The target is the RacP protein from Streptosporangiales.

Target sequence: MAGAGGRLAANVCGDRVLMALREARPAGLSTAQLVAATGMTLYQVRKGLLYIRETAAMANLEPLTWTRGDGWRLASDPAEWVAYTAAVCHQMLVRTRRLITSTAAPAVAARPDDEDAQTMLDLLTGVKAGLSQLAKGY

Starting binder sequence: SLSMQEILLKFILDAIFLFELSASDGTIGSDEGEKEMEKFIKEFTKKNGLSEKQEKLLGMMFDLLKEIFIEMVEEQSQ

Predicted complex (target, then binder):
Amino acid sequence: MAGAGGRLAANVCGDRVLMALREARPAGLSTAQLVAATGMTLYQVRKGLLYIRETAAMANLEPLTWTRGDGWRLASDPAEWVAYTAAVCHQMLVRTRRLITSTAAPAVAARPDDEDAQTMLDLLTGVKAGLSQLAKGY
Amino acid sequence: SLSMQEILLKFILDAIFLFELSASDGTIGSDEGEKEMEKFIKEFTKKNGLSEKQEKLLGMMFDLLKEIFIEMVEEQSQ
Repeated sequence: MAGAGGRLAANVCGDRVLMALREARPAGLSTAQLVAATGMTLYQVRKGLLYIRETAAMANLEPLTWTRGDGWRLASDPAEWVAYTAAVCHQMLVRTRRLITSTAAPAVAARPDDEDAQTMLDLLTGVKAGLSQLAKGY
Repeated sequence: SLSMQEILLKFILDAIFLFELSASDGTIGSDEGEKEMEKFIKEFTKKNGLSEKQEKLLGMMFDLLKEIFIEMVEEQSQ
């Protein structure tokens, strides 16, 4: 097989990462473990992960998840990925709500004509709305 | 064409994936990771026909999401 290098196409990188993840199932692999298992560079592993993520919507059978503890895993079905994504968005939503109540809203209340404070509150409110929708499992 | 709401949801999902990728290899928060994230925002803006003002707002939103994600992942490591 041709050696690893910056010349591999994204689909080849993706196929190699996918093979390694399928062999590891149901366990996941860290990024370092993917480098070792595929013989590719870190850059090529990243290209492969991106390729899998970009094509997963069309295939819709083996979506990708990541946690620090489990590394990269192929979900067993789309429902697992939806639940995973909803859980991540929910955890981020909790933190977004805290920032609004602890910081952004009080800052606007204290200085109602401060445009920077209002902009921050508006941004966090938009983030909250988006994360709320995603946390429901869209 | 996507509505603004759909564009926002897609942006958040794509951002989370990029955060996961960068956290997984330790580049999140590094100079190299920041350049990659800046490139993502520019490409997302161009792909979706967004204005320079919208790009700036997305950039600020991206930074907030990133800090929230980092804190979440660090809590999971304890």

All structures here are models, and each effect on binding comes from a computed assessment of the interface rather than from an experiment.

The first mutant combines Glu20Gln in binder helix 1 with Leu64Ile in helix 3, and is expected to be a stronger binder. Gln20, like the glutamate, lies against the target's Trp66 and hydrogen-bonds to Tyr84, while Ile64 covers the same hydrophobic patch of target Met120, Leu123 and Leu124. Burying a neutral amide may cost less than burying a charge, but the contacts do not explain the gain. This mutant becomes the parent.

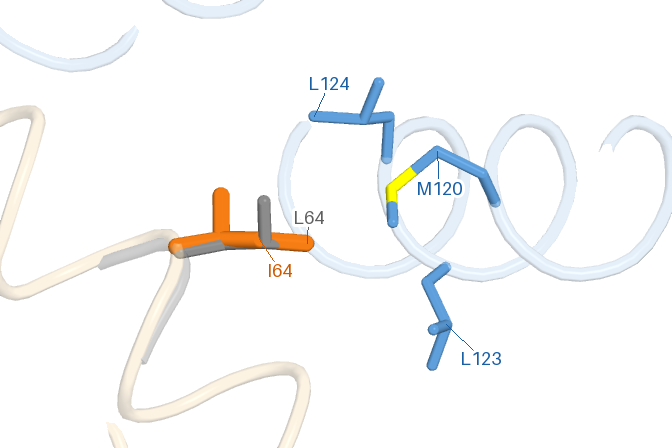
Leu64Ile beside Met120, Leu123 and Leu124, with the old side chain in gray, the new one in orange and target residues in blue. In every panel, a dashed line is a polar contact in that particular model; the description keeps to bonds found in a majority of the models.

Leu21Met with Gln76Arg is predicted to be tolerated, without displacing the parent. Methionine keeps the target's Arg46, Leu49 and Trp72 but lets go of Leu50, apparently a fair substitute for leucine. Arg76, near the binder's C-terminus, only grazes target Gln91, so the former hydrogen bond there may be dispensable.

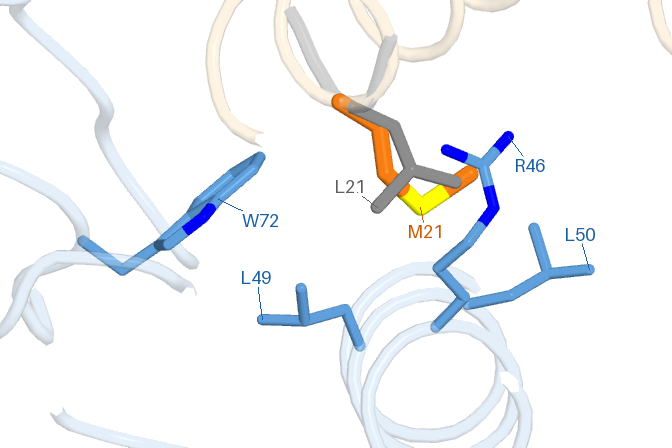
Leu21Met with target Arg46, Leu49, Leu50 and Trp72.

With Gln5Leu and Gln20Thr, the modelled interface is about as good as before, and the parent stays. Position 5 hardly reaches the target with either side chain. Thr20 gives up the hydrogen bond to target Tyr84 but rests against Trp72 as well as Trp66, which may compensate.

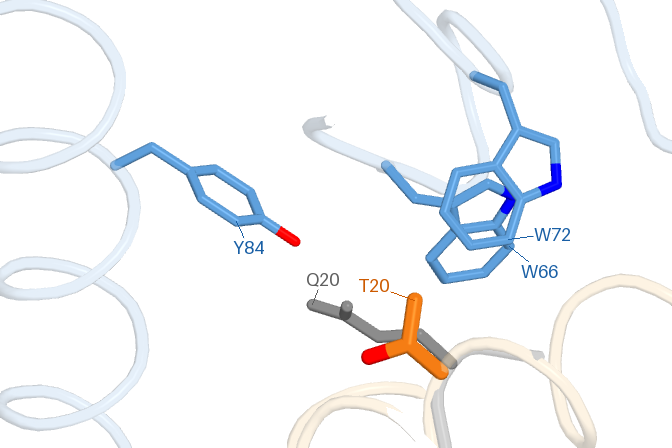
Gln20Thr with target Trp66, Trp72 and Tyr84.

Ser24Gly, Ile68Trp and Gln76His together give a much poorer predicted binder. Gly24 holds target Thr31 through its backbone but loses the serine's packing on Trp66 and Trp72, and glycine tends to destabilize a helix. Trp68 retains target Met92, Arg95, Thr96 and Leu99 and adds a hydrogen bond to Thr96, yet its bulk may disturb the binder's Leu65, which leaves target Val127. His76 has no lasting contact.

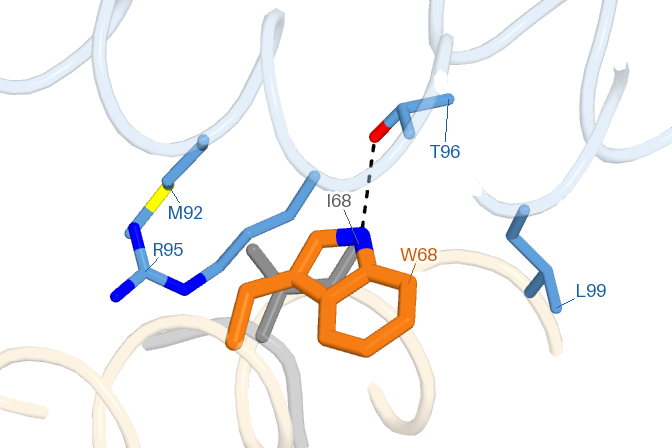
Ile68Trp with target Met92, Arg95, Thr96 and Leu99.

Leu9Ile plus Leu65Val is predicted to be severely damaging. In helix 1, Ile9 keeps the target's Gln133 and Leu134 but no longer reaches Gly130. In helix 3, Val65 keeps target Val127 and loses Met92 and Leu131. Both replacements branch close to the backbone, and they probably fill this hydrophobic surface less well than leucine.

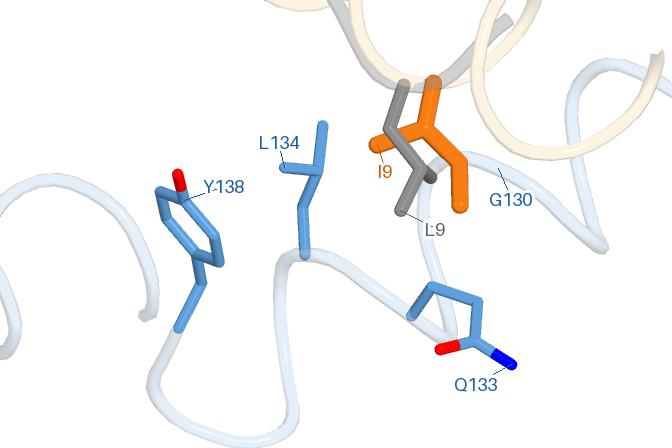
Leu9Ile with target Gly130, Gln133, Leu134 and Tyr138.

The modelled interface deteriorates with Leu21Gln, Met72Ile and Ser77Trp. Gln21 hydrogen-bonds to the backbone of target Arg46 but abandons Leu49 and Leu50, likely a poor exchange at such a nonpolar site. Ile72 keeps the methionine's target partners, Gln91, Met92 and Arg95, while Trp77 replaces a hydrogen bond to target Arg68 with packing.

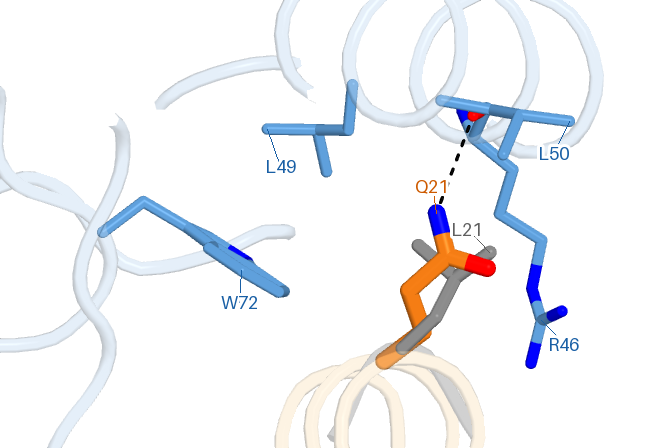
Leu21Gln with target Arg46, Leu49, Leu50 and Trp72.

A mutant carrying Leu9Met and Phe69Leu is expected to be a weaker binder. Met9, like isoleucine, misses target Gly130, so leucine's particular shape may matter more than hydrophobicity alone. Leu69 still touches target Met92, although losing the aromatic ring could also contribute.

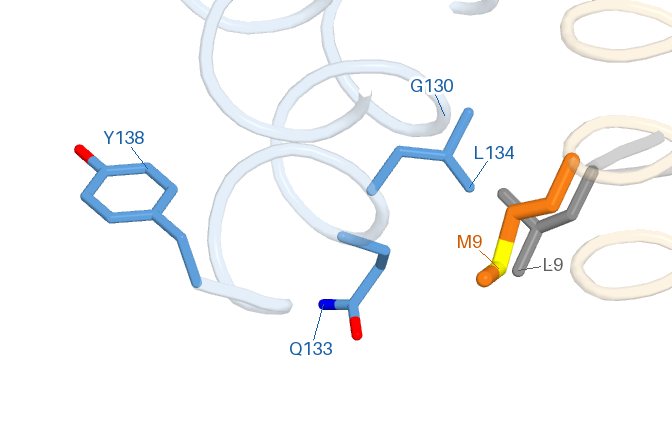
Leu9Met with target Gly130, Gln133, Leu134 and Tyr138.

Leu65Ile, Glu75Asp and Gln76Lys make a poorer predicted binder. Ile65 retains target Met92 but loses Val127 and Leu131. The shorter Asp75 drops the salt bridge to target Arg95, and Lys76 drops the hydrogen bond to Gln91. The whole binder also shifts, taking its Leu9 and Ile12 off target Gly130, so the cause is hard to localize.

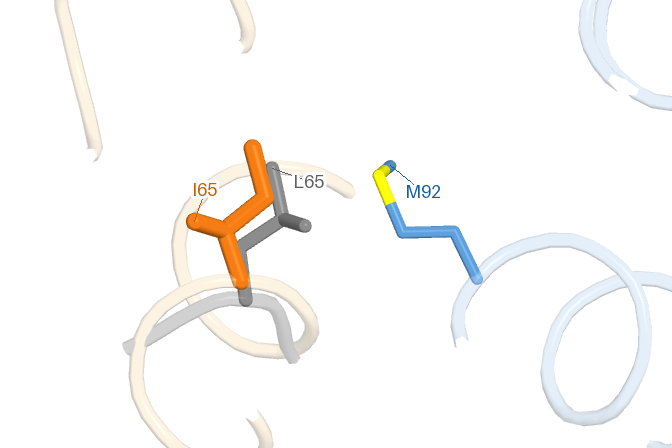
Leu65Ile beside target Met92, with the old binder superimposed on the new pose.

With Gln20Phe and Ser24Leu, the modelled interface deteriorates sharply. Both helix 1 positions still lie against target Trp66, and Phe20 reaches Val88, but the hydrogen bonds to Tyr84 and Thr31 are gone. Since Thr20 managed without Tyr84, crowding by the larger side chains or the loss of Thr31 seems the likelier problem.

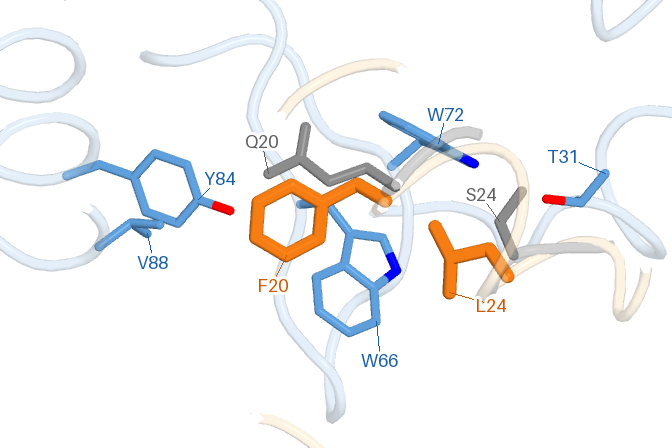
Gln20Phe and Ser24Leu with target Thr31, Trp66, Trp72, Tyr84 and Val88.

The combination of Leu9Val, Glu36Gln and Phe69Leu is predicted to be damaging. Val9 also falls short of target Gly130. In helix 2, Gln36 reduces a salt bridge with target Arg46 to a hydrogen bond, and Leu69 again keeps Met92. The recurring gap over Gly130 is suggestive, though Phe69Leu is a recurring suspect too.

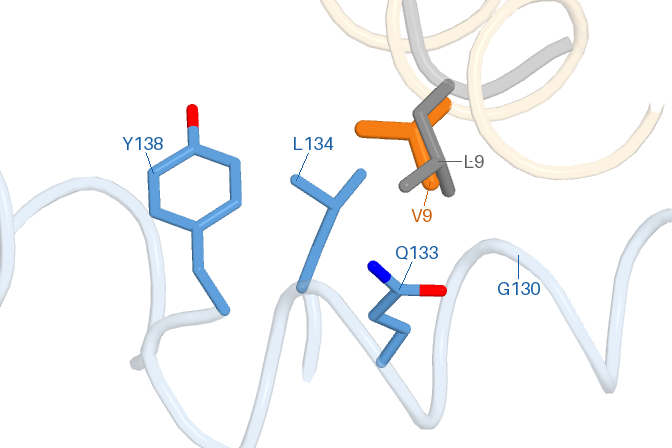
Leu9Val with target Gly130, Gln133, Leu134 and Tyr138.

Leu13Val, Ala23Glu and Leu65Gln are expected to yield a weaker binder. Val13 keeps target Leu134 and picks up Trp81, but the backbone hydrogen bond to Arg53 disappears. Glu23 gains a salt bridge to target Arg68. That evidently does not offset the losses, which include Gln65 leaving target Met92 and Leu131, as one might expect of an amide at a greasy site.

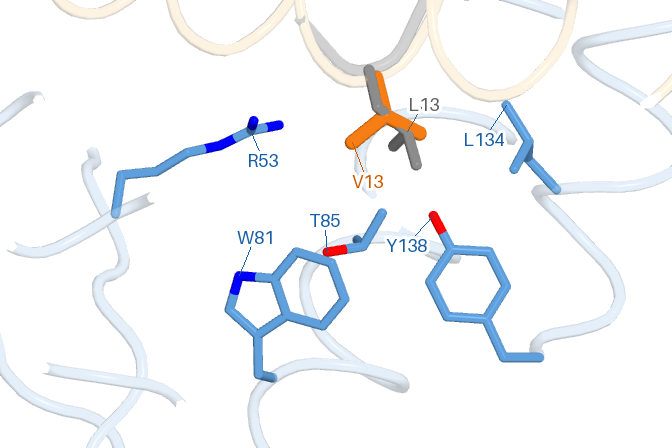
Leu13Val with target Arg53, Trp81, Thr85, Leu134 and Tyr138.

Ile12Ala, Ile16Ser and Asp25Tyr, all in helix 1, produce a far poorer predicted binder. Ala12 loses the target's Gly130 and Leu134, and Ser16 only brushes Met92, where isoleucine packed. Tyr25 trades the salt bridge with target Arg46 for packing on Thr31 and hydrogen bonds to the backbone of Leu42 and Arg46. Stripping out hydrophobic bulk probably outweighs these additions.

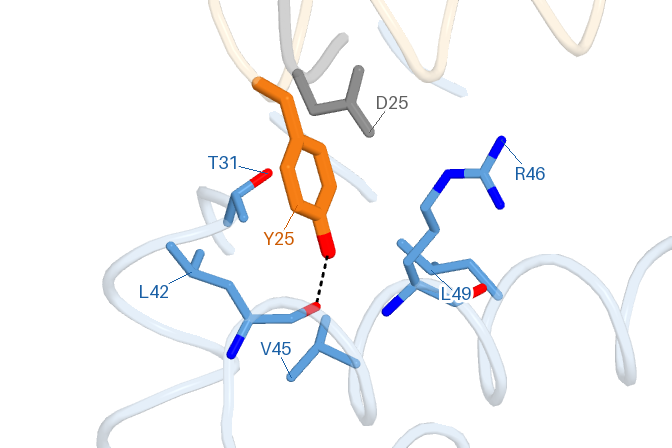
Asp25Tyr with target Thr31, Leu42, Val45, Arg46 and Leu49.

With Glu36Asp, Leu57Arg and Val73Ile, the modelled interface improves. Asp36 preserves the salt bridge to target Arg46, and Arg57 in helix 3 lies on Leu123 as the leucine did. Ile73 actually makes less contact with target Trp66 and Arg68 than valine, while the binder's Met61 gains target Gly126. These small changes offer no clear explanation and single out no mutation. All three pass into the new parent.

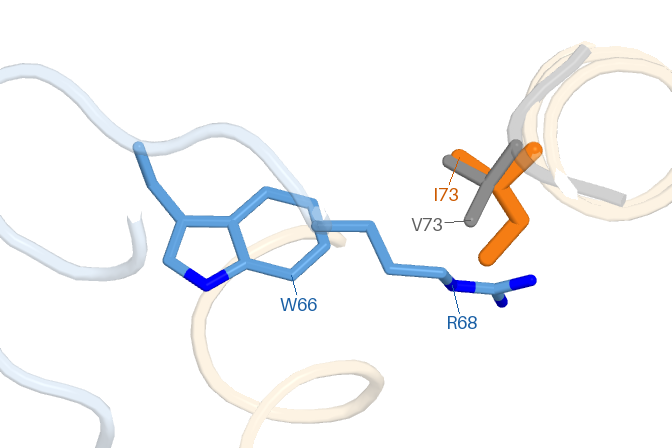
Val73Ile with target Trp66 and Arg68.

Leu13Met, Phe17Leu and Glu75Asp are predicted to be highly damaging. Phe17 in helix 1 sits among the target's Leu49, Leu50, Arg53, Leu64 and Trp72, and the smaller leucine loses Leu49 and Leu64. Met13 gains target Thr85, but both its backbone hydrogen bond to Arg53 and the salt bridge from binder Asp14 to that arginine vanish. Asp75 keeps target Arg95 this time, which points toward helix 1 as the trouble.

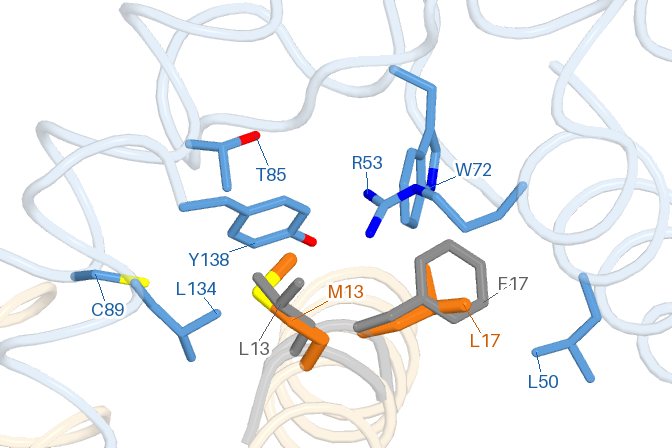
Phe17Leu and Leu13Met with target Leu50, Arg53, Trp72, Thr85, Cys89, Leu134 and Tyr138.

Pairing Gln20Phe with Ile64Met gives a poorer predicted binder. Phe20 packs against target Trp66, Tyr84 and Val88 but cannot hydrogen-bond to the tyrosine. Met64 covers the same target patch as isoleucine. The ring may simply be too large for position 20, although the more flexible methionine could carry a cost of its own.

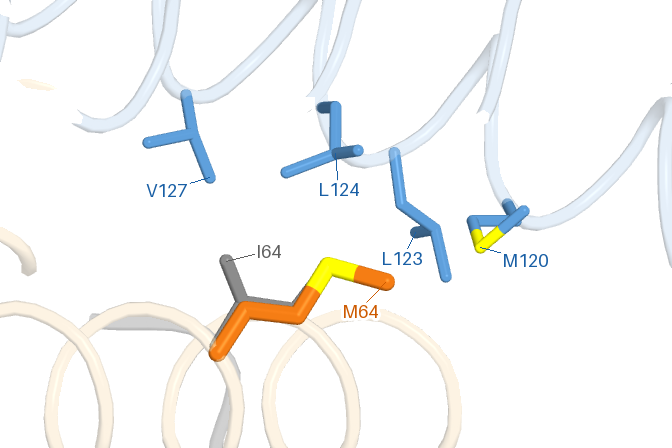
Ile64Met with target Met120, Leu123, Leu124 and Val127.

The mutant with Gln20Asn, Leu21Ala and Glu75Gln is expected to be a much weaker binder. Asn20 no longer reaches target Tyr84, and Gln75 holds Arg95 by a hydrogen bond instead of a salt bridge. Ala21 retains only target Trp72, uncovering Arg46, Leu49 and Leu50, which is plausibly the largest penalty.

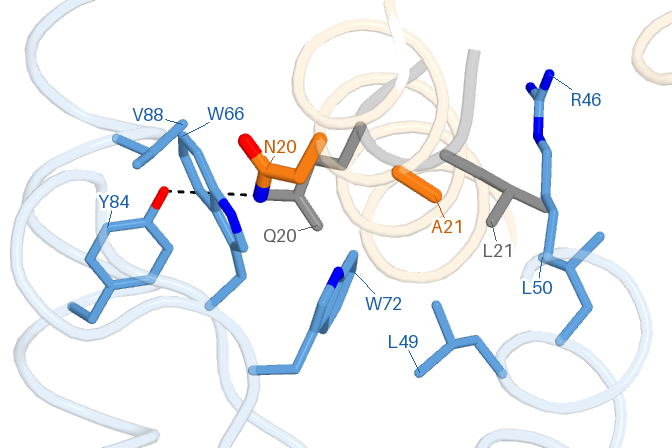
Leu21Ala and Gln20Asn with target Arg46, Leu49, Leu50, Trp66, Trp72, Tyr84 and Val88.

Ile68Val with Gln76Leu leaves predicted binding essentially unchanged, and the parent is kept. Val68 holds target Met92 but withdraws from Arg95, Thr96 and Leu99, while the binder's Ile64 gains target Val127. Leu76 loses the hydrogen bond to target Gln91. Neither that bond nor isoleucine's extra reach appears essential.

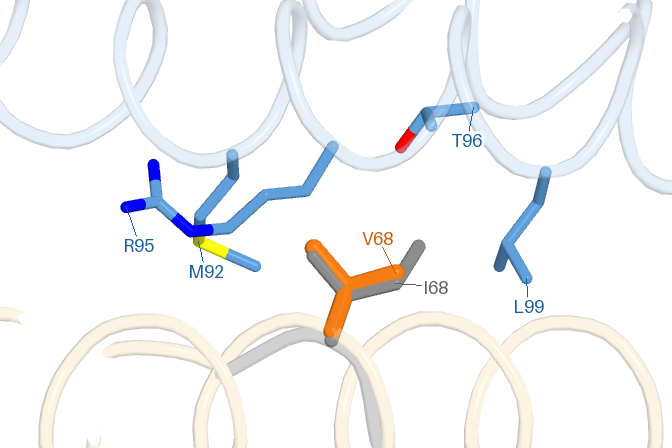
Ile68Val with target Met92, Arg95, Thr96 and Leu99.

The modelled interface deteriorates under Phe17Met, Leu21Met and Asp25Glu. Met17 keeps target Arg53 and Trp72 but loses Leu49, Leu50 and Leu64, and Met21 also comes off Leu49. Glu25 preserves the salt bridge to target Arg46. Because Leu21Met was tolerated in an earlier mutant, the missing phenyl ring is the leading suspect.

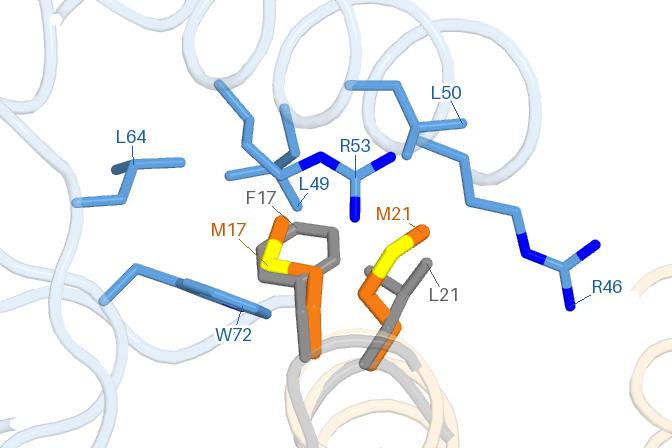
Phe17Met and Leu21Met with target Arg46, Leu49, Leu50, Arg53, Leu64 and Trp72.

Asp14Leu together with Phe17Asp is a poorer predicted binder. The salt bridge to target Arg53 moves from position 14 to position 17, and Leu14 finds no stable partner. Asp17 forfeits the ring's contacts with the target's leucines and Trp72, and the ion pair apparently cannot replace that packing.

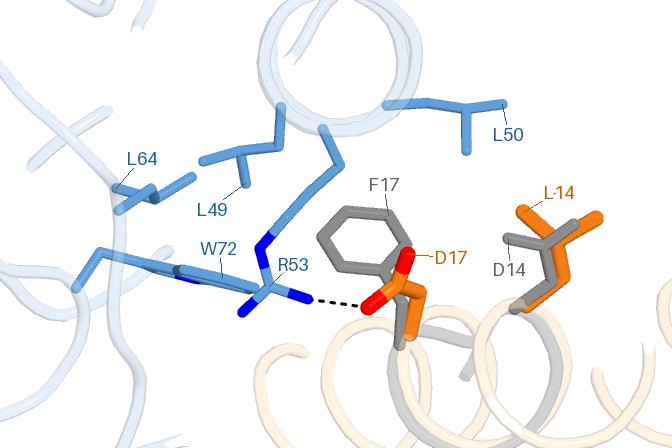
Phe17Asp and Asp14Leu with target Leu49, Leu50, Arg53, Leu64 and Trp72.

The best design overall carries Glu20Gln, Glu36Asp, Leu57Arg, Leu64Ile and Val73Ile. It has a confidently modelled interface and is expected to be a much stronger binder than the starting design.

Final binder sequence: SLSMQEILLKFILDAIFLFQLSASDGTIGSDEGEKDMEKFIKEFTKKNGLSEKQEKRLGMMFDILKEIFIEMIEEQSQ

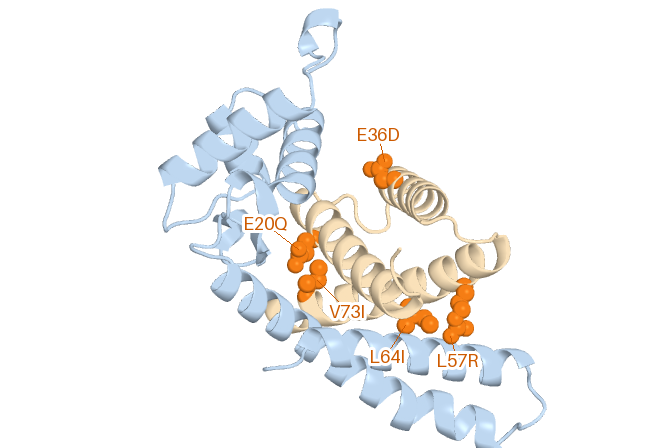
The final complex, with the target in pale blue, the binder in pale orange and side chains that differ from the start as orange spheres.

The predictions favor a binder that covers RacP's hydrophobic surfaces with closely fitted side chains, though preferences at single positions are inferred from combined mutations. On helix 1, they favor Phe17 and a leucine or perhaps methionine at 21, against the target's Leu49, Leu50 and Trp72. Leu9 and Ile12 suit target Gly130 and Leu134, with Leu13 alongside and Ile16 on Met92. On helix 3, they favor Leu65 across target Met92, Val127 and Leu131, Ile64 on Met120, Leu123 and Leu124, a modest aliphatic residue at 68, and probably Phe69.

Around this core, the models prefer glutamine or threonine at binder position 20 and serine at 24, beside target Trp66 and Trp72. The best design also sets acids against the target's arginines: Asp14 at Arg53, Asp25 and Asp36 at Arg46, and Glu75 at Arg95. Positions 5 and 76 look permissive. The predictions argue against shrinking the core side chains or making them polar, swapping Leu9 or Leu65 even for close relatives, and adding bulk at 20, 24 or 68. A new hydrogen bond or salt bridge does not appear to repay lost hydrophobic packing.